# A minibinder against a Psychrobacter integrase DNA-binding domain-containing protein

The starting design was a 92-residue minibinder that lay with its second and third helices against the target, an integrase DNA-binding domain-containing protein from Psychrobacter (possibly a single domain of it). The structures and binding effects described here, however plausible, were computed rather than measured.

Target sequence: MEARKPISSDRSISSHKVDDKEYLVSVKNHPMLYLMVRPNGTKSWVYRYLSPTHLKNKRISLGVYPNVSFARACEIWRDYEELLSRN

Starting design: MSIFEEVKKIFKEGKKELKKLYKKYEKEGKLKPSKKVKSLFSYADALEKAILEFIKEDEKVGISEEVKNLIKRKVRNRLRKIRKELEELASQ

Backbone model:
């Protein structure tokens, strides 16, 4: 099974080719943030976390790349992490 | 009004003002449809989804007044930043 290199920049996103099955690529230094690459070529930002109140994984779609850029996805990630840490 | 409804209203009003500002600049010939403009509106939508999901998850255990104020400040600051970026695009 091939390990996929974490995304570290807008440029690194282009190295993640379409595959027969959808897959998630992690984002460097951004735990729980992923880019989902679908077989049709669509790339979408996904935030996954374990809900402390439901004790199950939750998944939030943050929109389609490049409409939501790498930098903006990381900014949303930072805001979400701050809210989680304070509550 | 619940914090969920308050935040939803802030996003609704903020996005309405962004659309009004965009239409003004478009009529003035300072802006046209572009990837950069689309990206600003997509960011507002993505931010709204993330913040409202956080609120939904935490309503069951209660959200402190400190956190409620942080959420509203964060949302308003982000909408102001998006507005500033739209204005900067119009000035290029």
């Amino acid at each position: 099974m091939e390990a996929r290199k974490p995304i570290s920049s807008d440029r690194s996103i282009s190295s993640h080719k379409v595959d027969d099955k959808e897959y998630l690529v992690s984002v460097k230094n951004h735990p729980m943030l992923y880019l989902m690459v679908r077989p049709n070529g669509t790339k979408s930002w996904v935030y996954r976390y374990l809900s402390p109140t439901h004790l199950k994984n939750k998944r939030i779609s943050l929109g389609v790349y490049p409409n939501v850029s790498f930098a903006r996805a990381c900014e949303i990630w930072r805001d979400y992490e701050e809210l989680l840490s304070r509550n | 009004m619940s914090i969920f409804e308050e935040v939803k209203k802030i996003f609704k009003e903020g996005k309405k003002e962004l659309k009004k500002l965009y239409k003004k600049y478009e009529k003035e010939g300072k802006l046209k449809p572009s990837k950069k403009v689309k990206s600003l509106f997509s960011y507002a939508d993505a931010l709204e989804k993330a913040i409202l999901e956080f609120i939904k998850e935490d309503e069951k255990v209660g959200i402190s007044e400190e956190v409620k104020n942080l959420i509203k400040r964060k949302v308003r600051n982000r909408l102001r930043k998006i507005r500033k970026e739209l204005e900067e695009l119009a000035s290029q």

On binder helix 2, K38, S39 and S42 gathered around target N67, while Y43 rested on target R72 and I76. Binder F54 sat against target Y80, L83, L84 and N87. Helix 3 paired its charges with target R72, E75, D79, E82 and R86, and placed its own L70 and I71 on target L83. Each round made substitutions in the baseline, the best binder up to that point.

## The charged face of helix 3

In round 1, K74->Y was computed to be strongly unfavorable. Binder K74 had formed salt bridges with target D79 and E82 and leaned on L83, whereas the variant could not be placed reliably. A neutral ring was probably a poor substitute for a positive charge between two carboxylates.

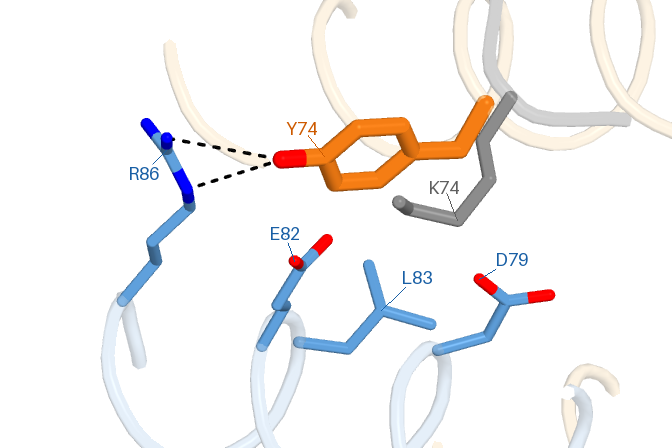
K74->Y beside target D79, E82, L83 and R86, with the old side chain gray, the new one orange and target residues blue. The close-ups each come from a single predicted structure, whose polar contacts are dashed; some don't hold up in repeat predictions, and the text doesn't count them.

Round 2 combined K38->E and R78->Q, and computed binding went down sharply. Binder K38 had touched target N67, and binder R78 had paired with target D79 despite lying near the target's own R78. No dependable pose emerged. Losing the salt bridge may have outweighed any relief from repulsion, but neither substitution was tested alone.

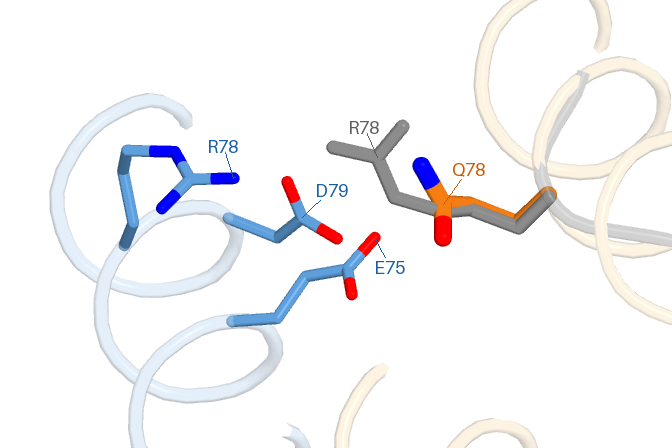
R78->Q near target E75, R78 and D79, with the variant laid onto the earlier pose.

With K81->Y in round 3, the modelled interaction got weaker. The lysine's salt bridge to target E75 was removed and the binder's placement became uncertain, again suggesting that this acidic stretch preferred positive partners.

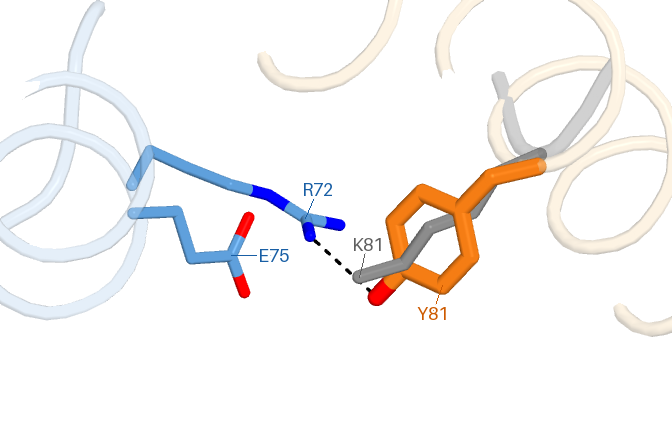
K81->Y beside target R72 and E75.

## The hydrophobic patch and its surroundings

Round 4 tried F54->W, which left the design much less likely to bind, by the model. The phenylalanine had nestled among target Y80, L83, L84 and N87, but tryptophan gave no convincing arrangement. Its larger ring may not have fitted the patch.

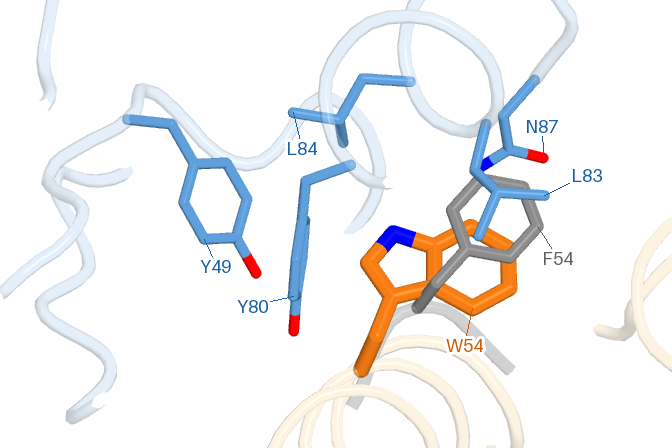
F54->W among target Y49, Y80, L83, L84 and N87.

In round 5, V67->S with E85->W was computed to be unfavorable. Binder V67 had rested on target R86, and binder E85 had paired with target R72. The variant sat differently, with S67 against target P31 and W85 lacking a lasting partner. Either lost contact could have helped hold the original orientation.

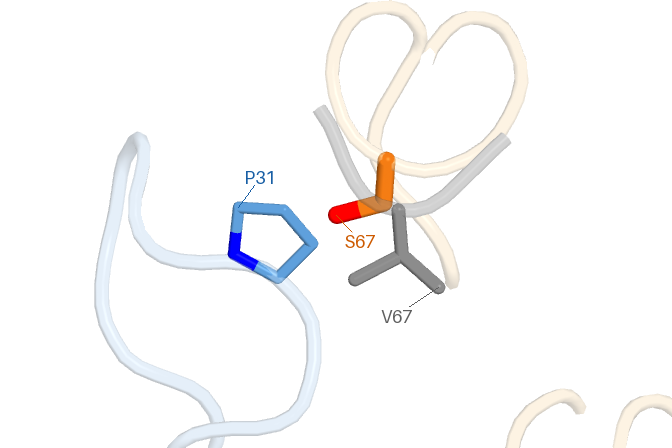
V67->S near target P31, with the old binder laid onto the new pose.

## Helix 2 along the target's strands and loops

Round 6, E57->D, left computed binding about the same, and was not kept. The shorter acid retained the salt bridge to target K58 and the backbone hydrogen bond to target T53, while trading hydrogen bonds with target S51 and H54 for one with Y49. Charge seemed to matter more here than reach.

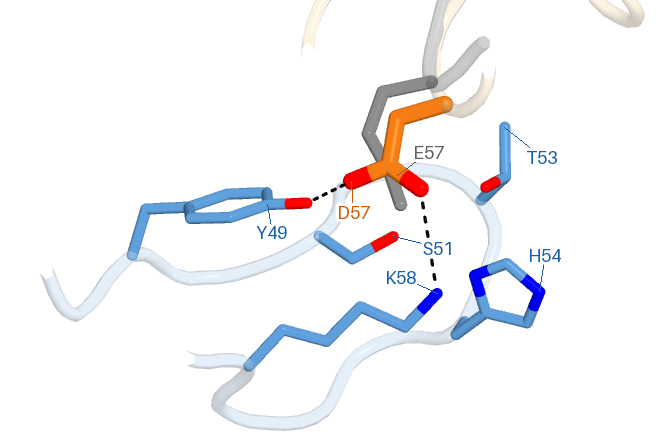
E57->D with target Y49, S51, T53, H54 and K58.

Round 7 paired S42->N with Y43->E, and the modelled interaction got much weaker. Binder S42 had touched target N67, while binder Y43 had covered target R72 and I76 and hydrogen-bonded to E75. The variant had no trustworthy placement. Replacing a ring with an acid beside target E75 was a plausible cause, though not an isolated one.

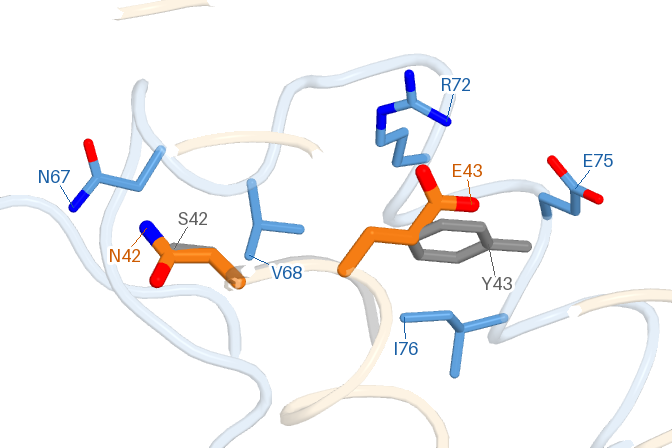
Y43->E and S42->N near target N67, V68, R72, E75 and I76, with the variant laid onto the earlier pose.

In round 8, F54->N and I63->F sent computed binding steeply down. Binder I63, in a loop, had had no regular partner, whereas binder F54 had covered the hydrophobic patch. The complex could no longer be modelled with confidence. A small polar amide probably suited that patch poorly, although the loop change may have contributed.

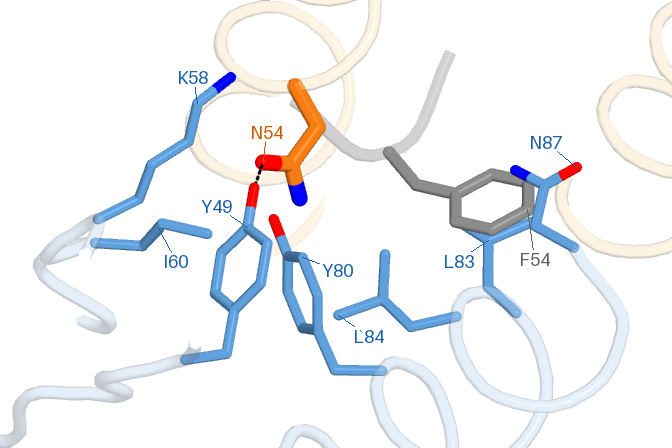
F54->N among target Y49, K58, I60, Y80, L83, L84 and N87.

Round 9 tested K49->N, which was computed to be favorable. The lysine had only grazed target S61, but asparagine hydrogen-bonded to that residue's backbone, and binder L70 gained contact with target E82. A short amide appeared well matched to the strand's backbone. This variant became the baseline.

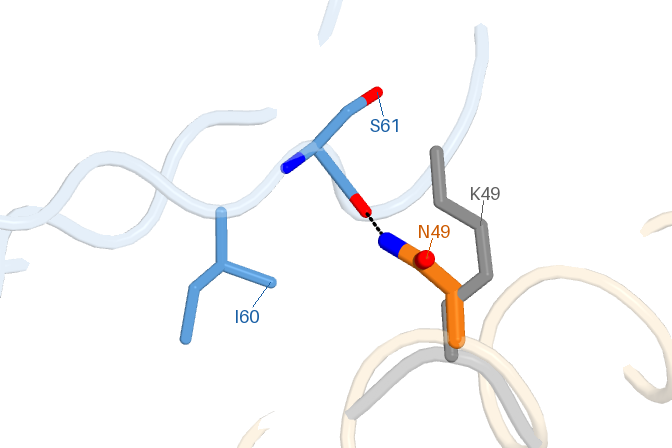
K49->N beside target I60 and S61.

With D58->Y in round 10, the modelled interaction got much stronger. Binder D58 had touched target N87 at the start but had no persistent contact in the current baseline. Tyrosine reached target P52 and L84, probably extending the hydrophobic interface. Binder E53 and E57 also gained contacts with target Y49, while binder K74 lost its packing against target E82. The substitution was carried forward.

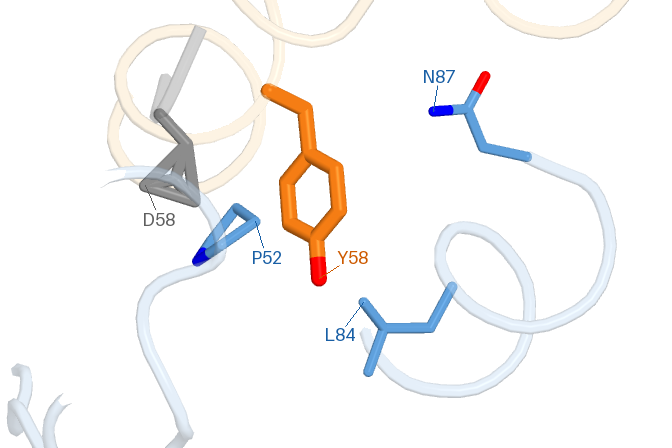
D58->Y near target P52, L84 and N87, with the old binder laid onto the new pose.

## The polar flanks and the binder's loop

Round 11 brought S42->N together with K74->M, making the design less likely to bind, by the model. Methionine lay against target D79, E82 and L83 but could not form the lysine's salt bridges. Binder N42 still touched target N67, although binder K38 and S39 let go of it. The lost charge echoed round 1, but either substitution could have been responsible.

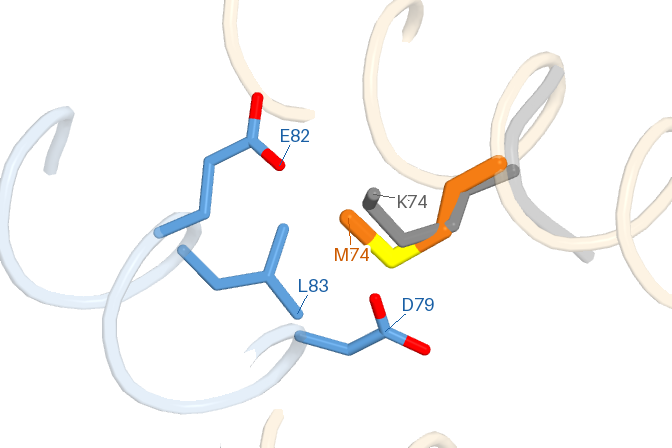
K74->M beside target D79, E82 and L83.

In round 12, I63->M was computed to be roughly neutral. Both side chains merely brushed target N87. Backbone hydrogen bonds from binder G62 and S64 to that residue disappeared, while binder K81 regained its salt bridge to target E75, perhaps in compensation. The baseline stood.

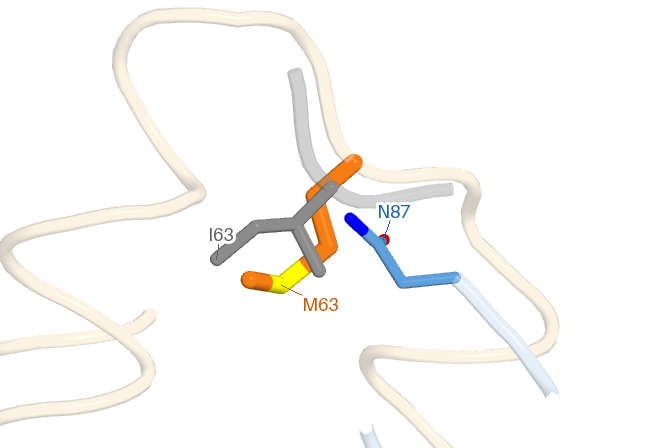
I63->M next to target N87.

## The packing face of helix 2

Round 13 introduced A46->T, and computed binding went down by a wide margin. Alanine had touched target L62, and threonine reached target V68 as well. However, binder K38 and S42 lost their packing on target N67, as did binder E53 on target Y49. The branched side chain may have wedged the helix out of position.

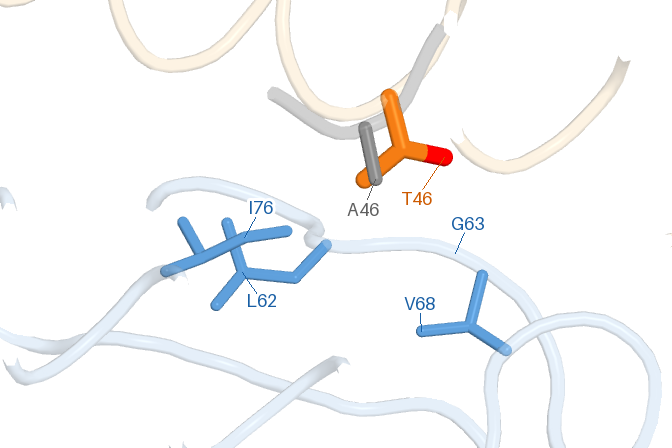
A46->T among target L62, G63, V68 and I76.

Round 14 combined A46->G and L47->F, and the design was more likely to bind, by the model. Glycine gave up most of the alanine's contact with target L62. Phenylalanine settled onto target I76 and D79, which leucine had scarcely reached, and binder K74 shifted its packing from target D79 to E82. The small residue may have let the ring approach, but their effects were not separated. Both entered the baseline.

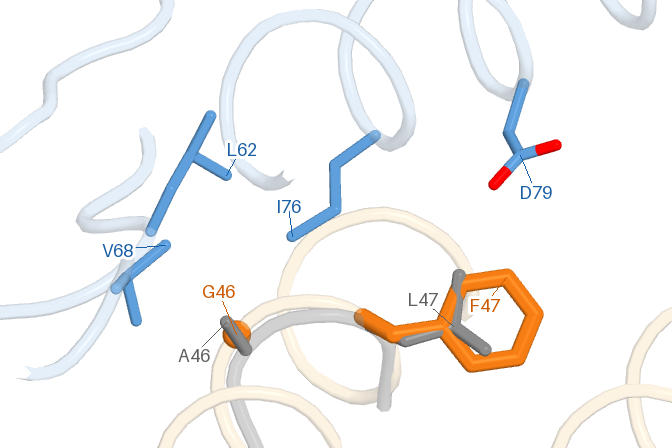
A46->G and L47->F with target L62, V68, I76 and D79.

In round 15, L40->W with F54->M was computed to be unfavorable. Tryptophan made fuller contact with target R72 than leucine had, while methionine kept target Y80 and L83 but lost L84 and N87. Salt bridges from binder R78 to target E75 and binder E85 to target R72 also vanished. Reduced coverage of the patch or disturbance around target R72 could have explained the result.

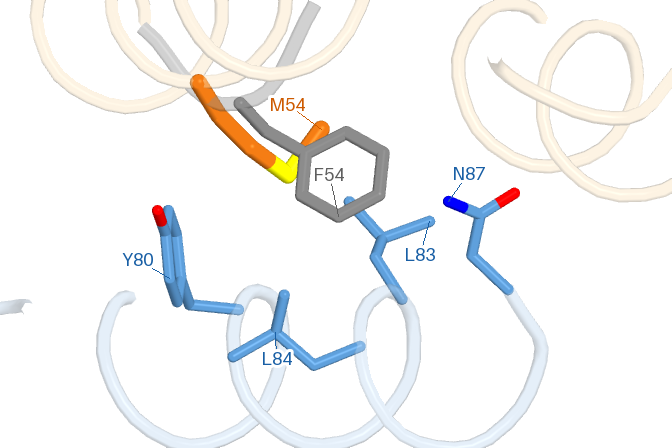
F54->M among target Y80, L83, L84 and N87.

With E53->L in round 16, the modelled interaction got weaker. Leucine kept contact with target Y49 and I60 and added Y80, but gave up the hydrogen bond to Y49. Binder R78 also lost its salt bridge to target E75. The extra nonpolar contact apparently did not repay these polar losses.

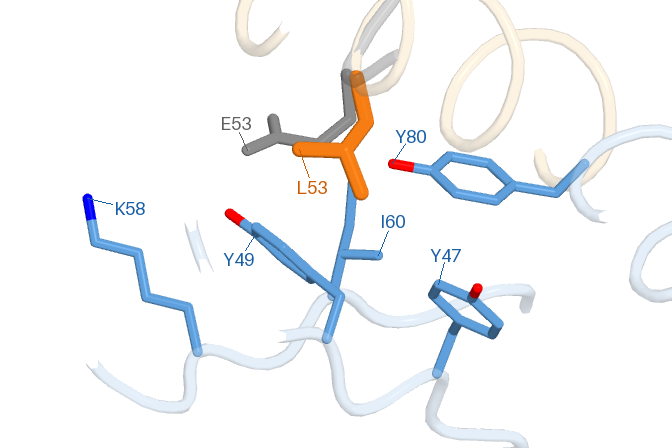
E53->L with target Y47, Y49, K58, I60 and Y80.

## The interface as a whole

The best design came from round 14 and carried A46->G, L47->F, K49->N and D58->Y. Its interface was confidently predicted, and its computed binding was far above that of the start.

Final design: MSIFEEVKKIFKEGKKELKKLYKKYEKEGKLKPSKKVKSLFSYADGFENAILEFIKEYEKVGISEEVKNLIKRKVRNRLRKIRKELEELASQ

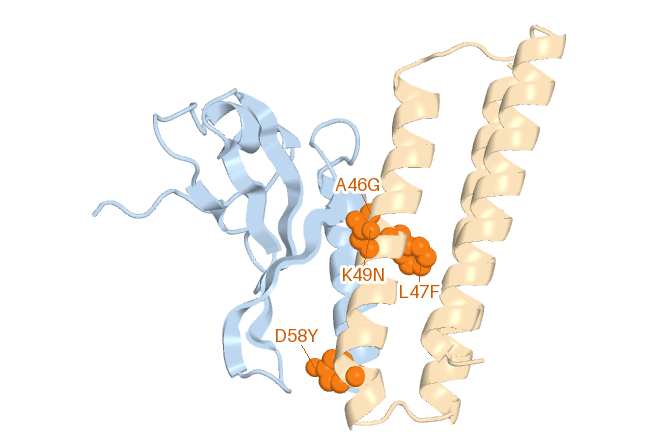
The final complex, with the target pale blue, the binder pale orange and side chains that differ from the start as orange spheres.

The predictions favored a row of aromatic side chains on binder helix 2: Y43 and F47 around target I76, F54 on target Y80, L83 and L84, and Y58 on target P52 and L84. Alongside them, they favored polar partners for the target's strands, with binder N49 at the backbone of target S61, binder E53 at target Y49, and either acid at binder position 57 for target K58. On helix 3, the preferred design kept positive K74, R78 and K81 opposite target E75, D79 and E82, acidic E85 opposite target R72, and nonpolar V67, L70 and I71 around target L83 and R86.

The predictions argued against tyrosine at binder positions 74 and 81, threonine at 46, leucine at 53 and tryptophan at 54. Less directly, through paired substitutions, they also discouraged an acid at 43, neutral replacements at 74 or 78, and giving up the phenyl ring at 54.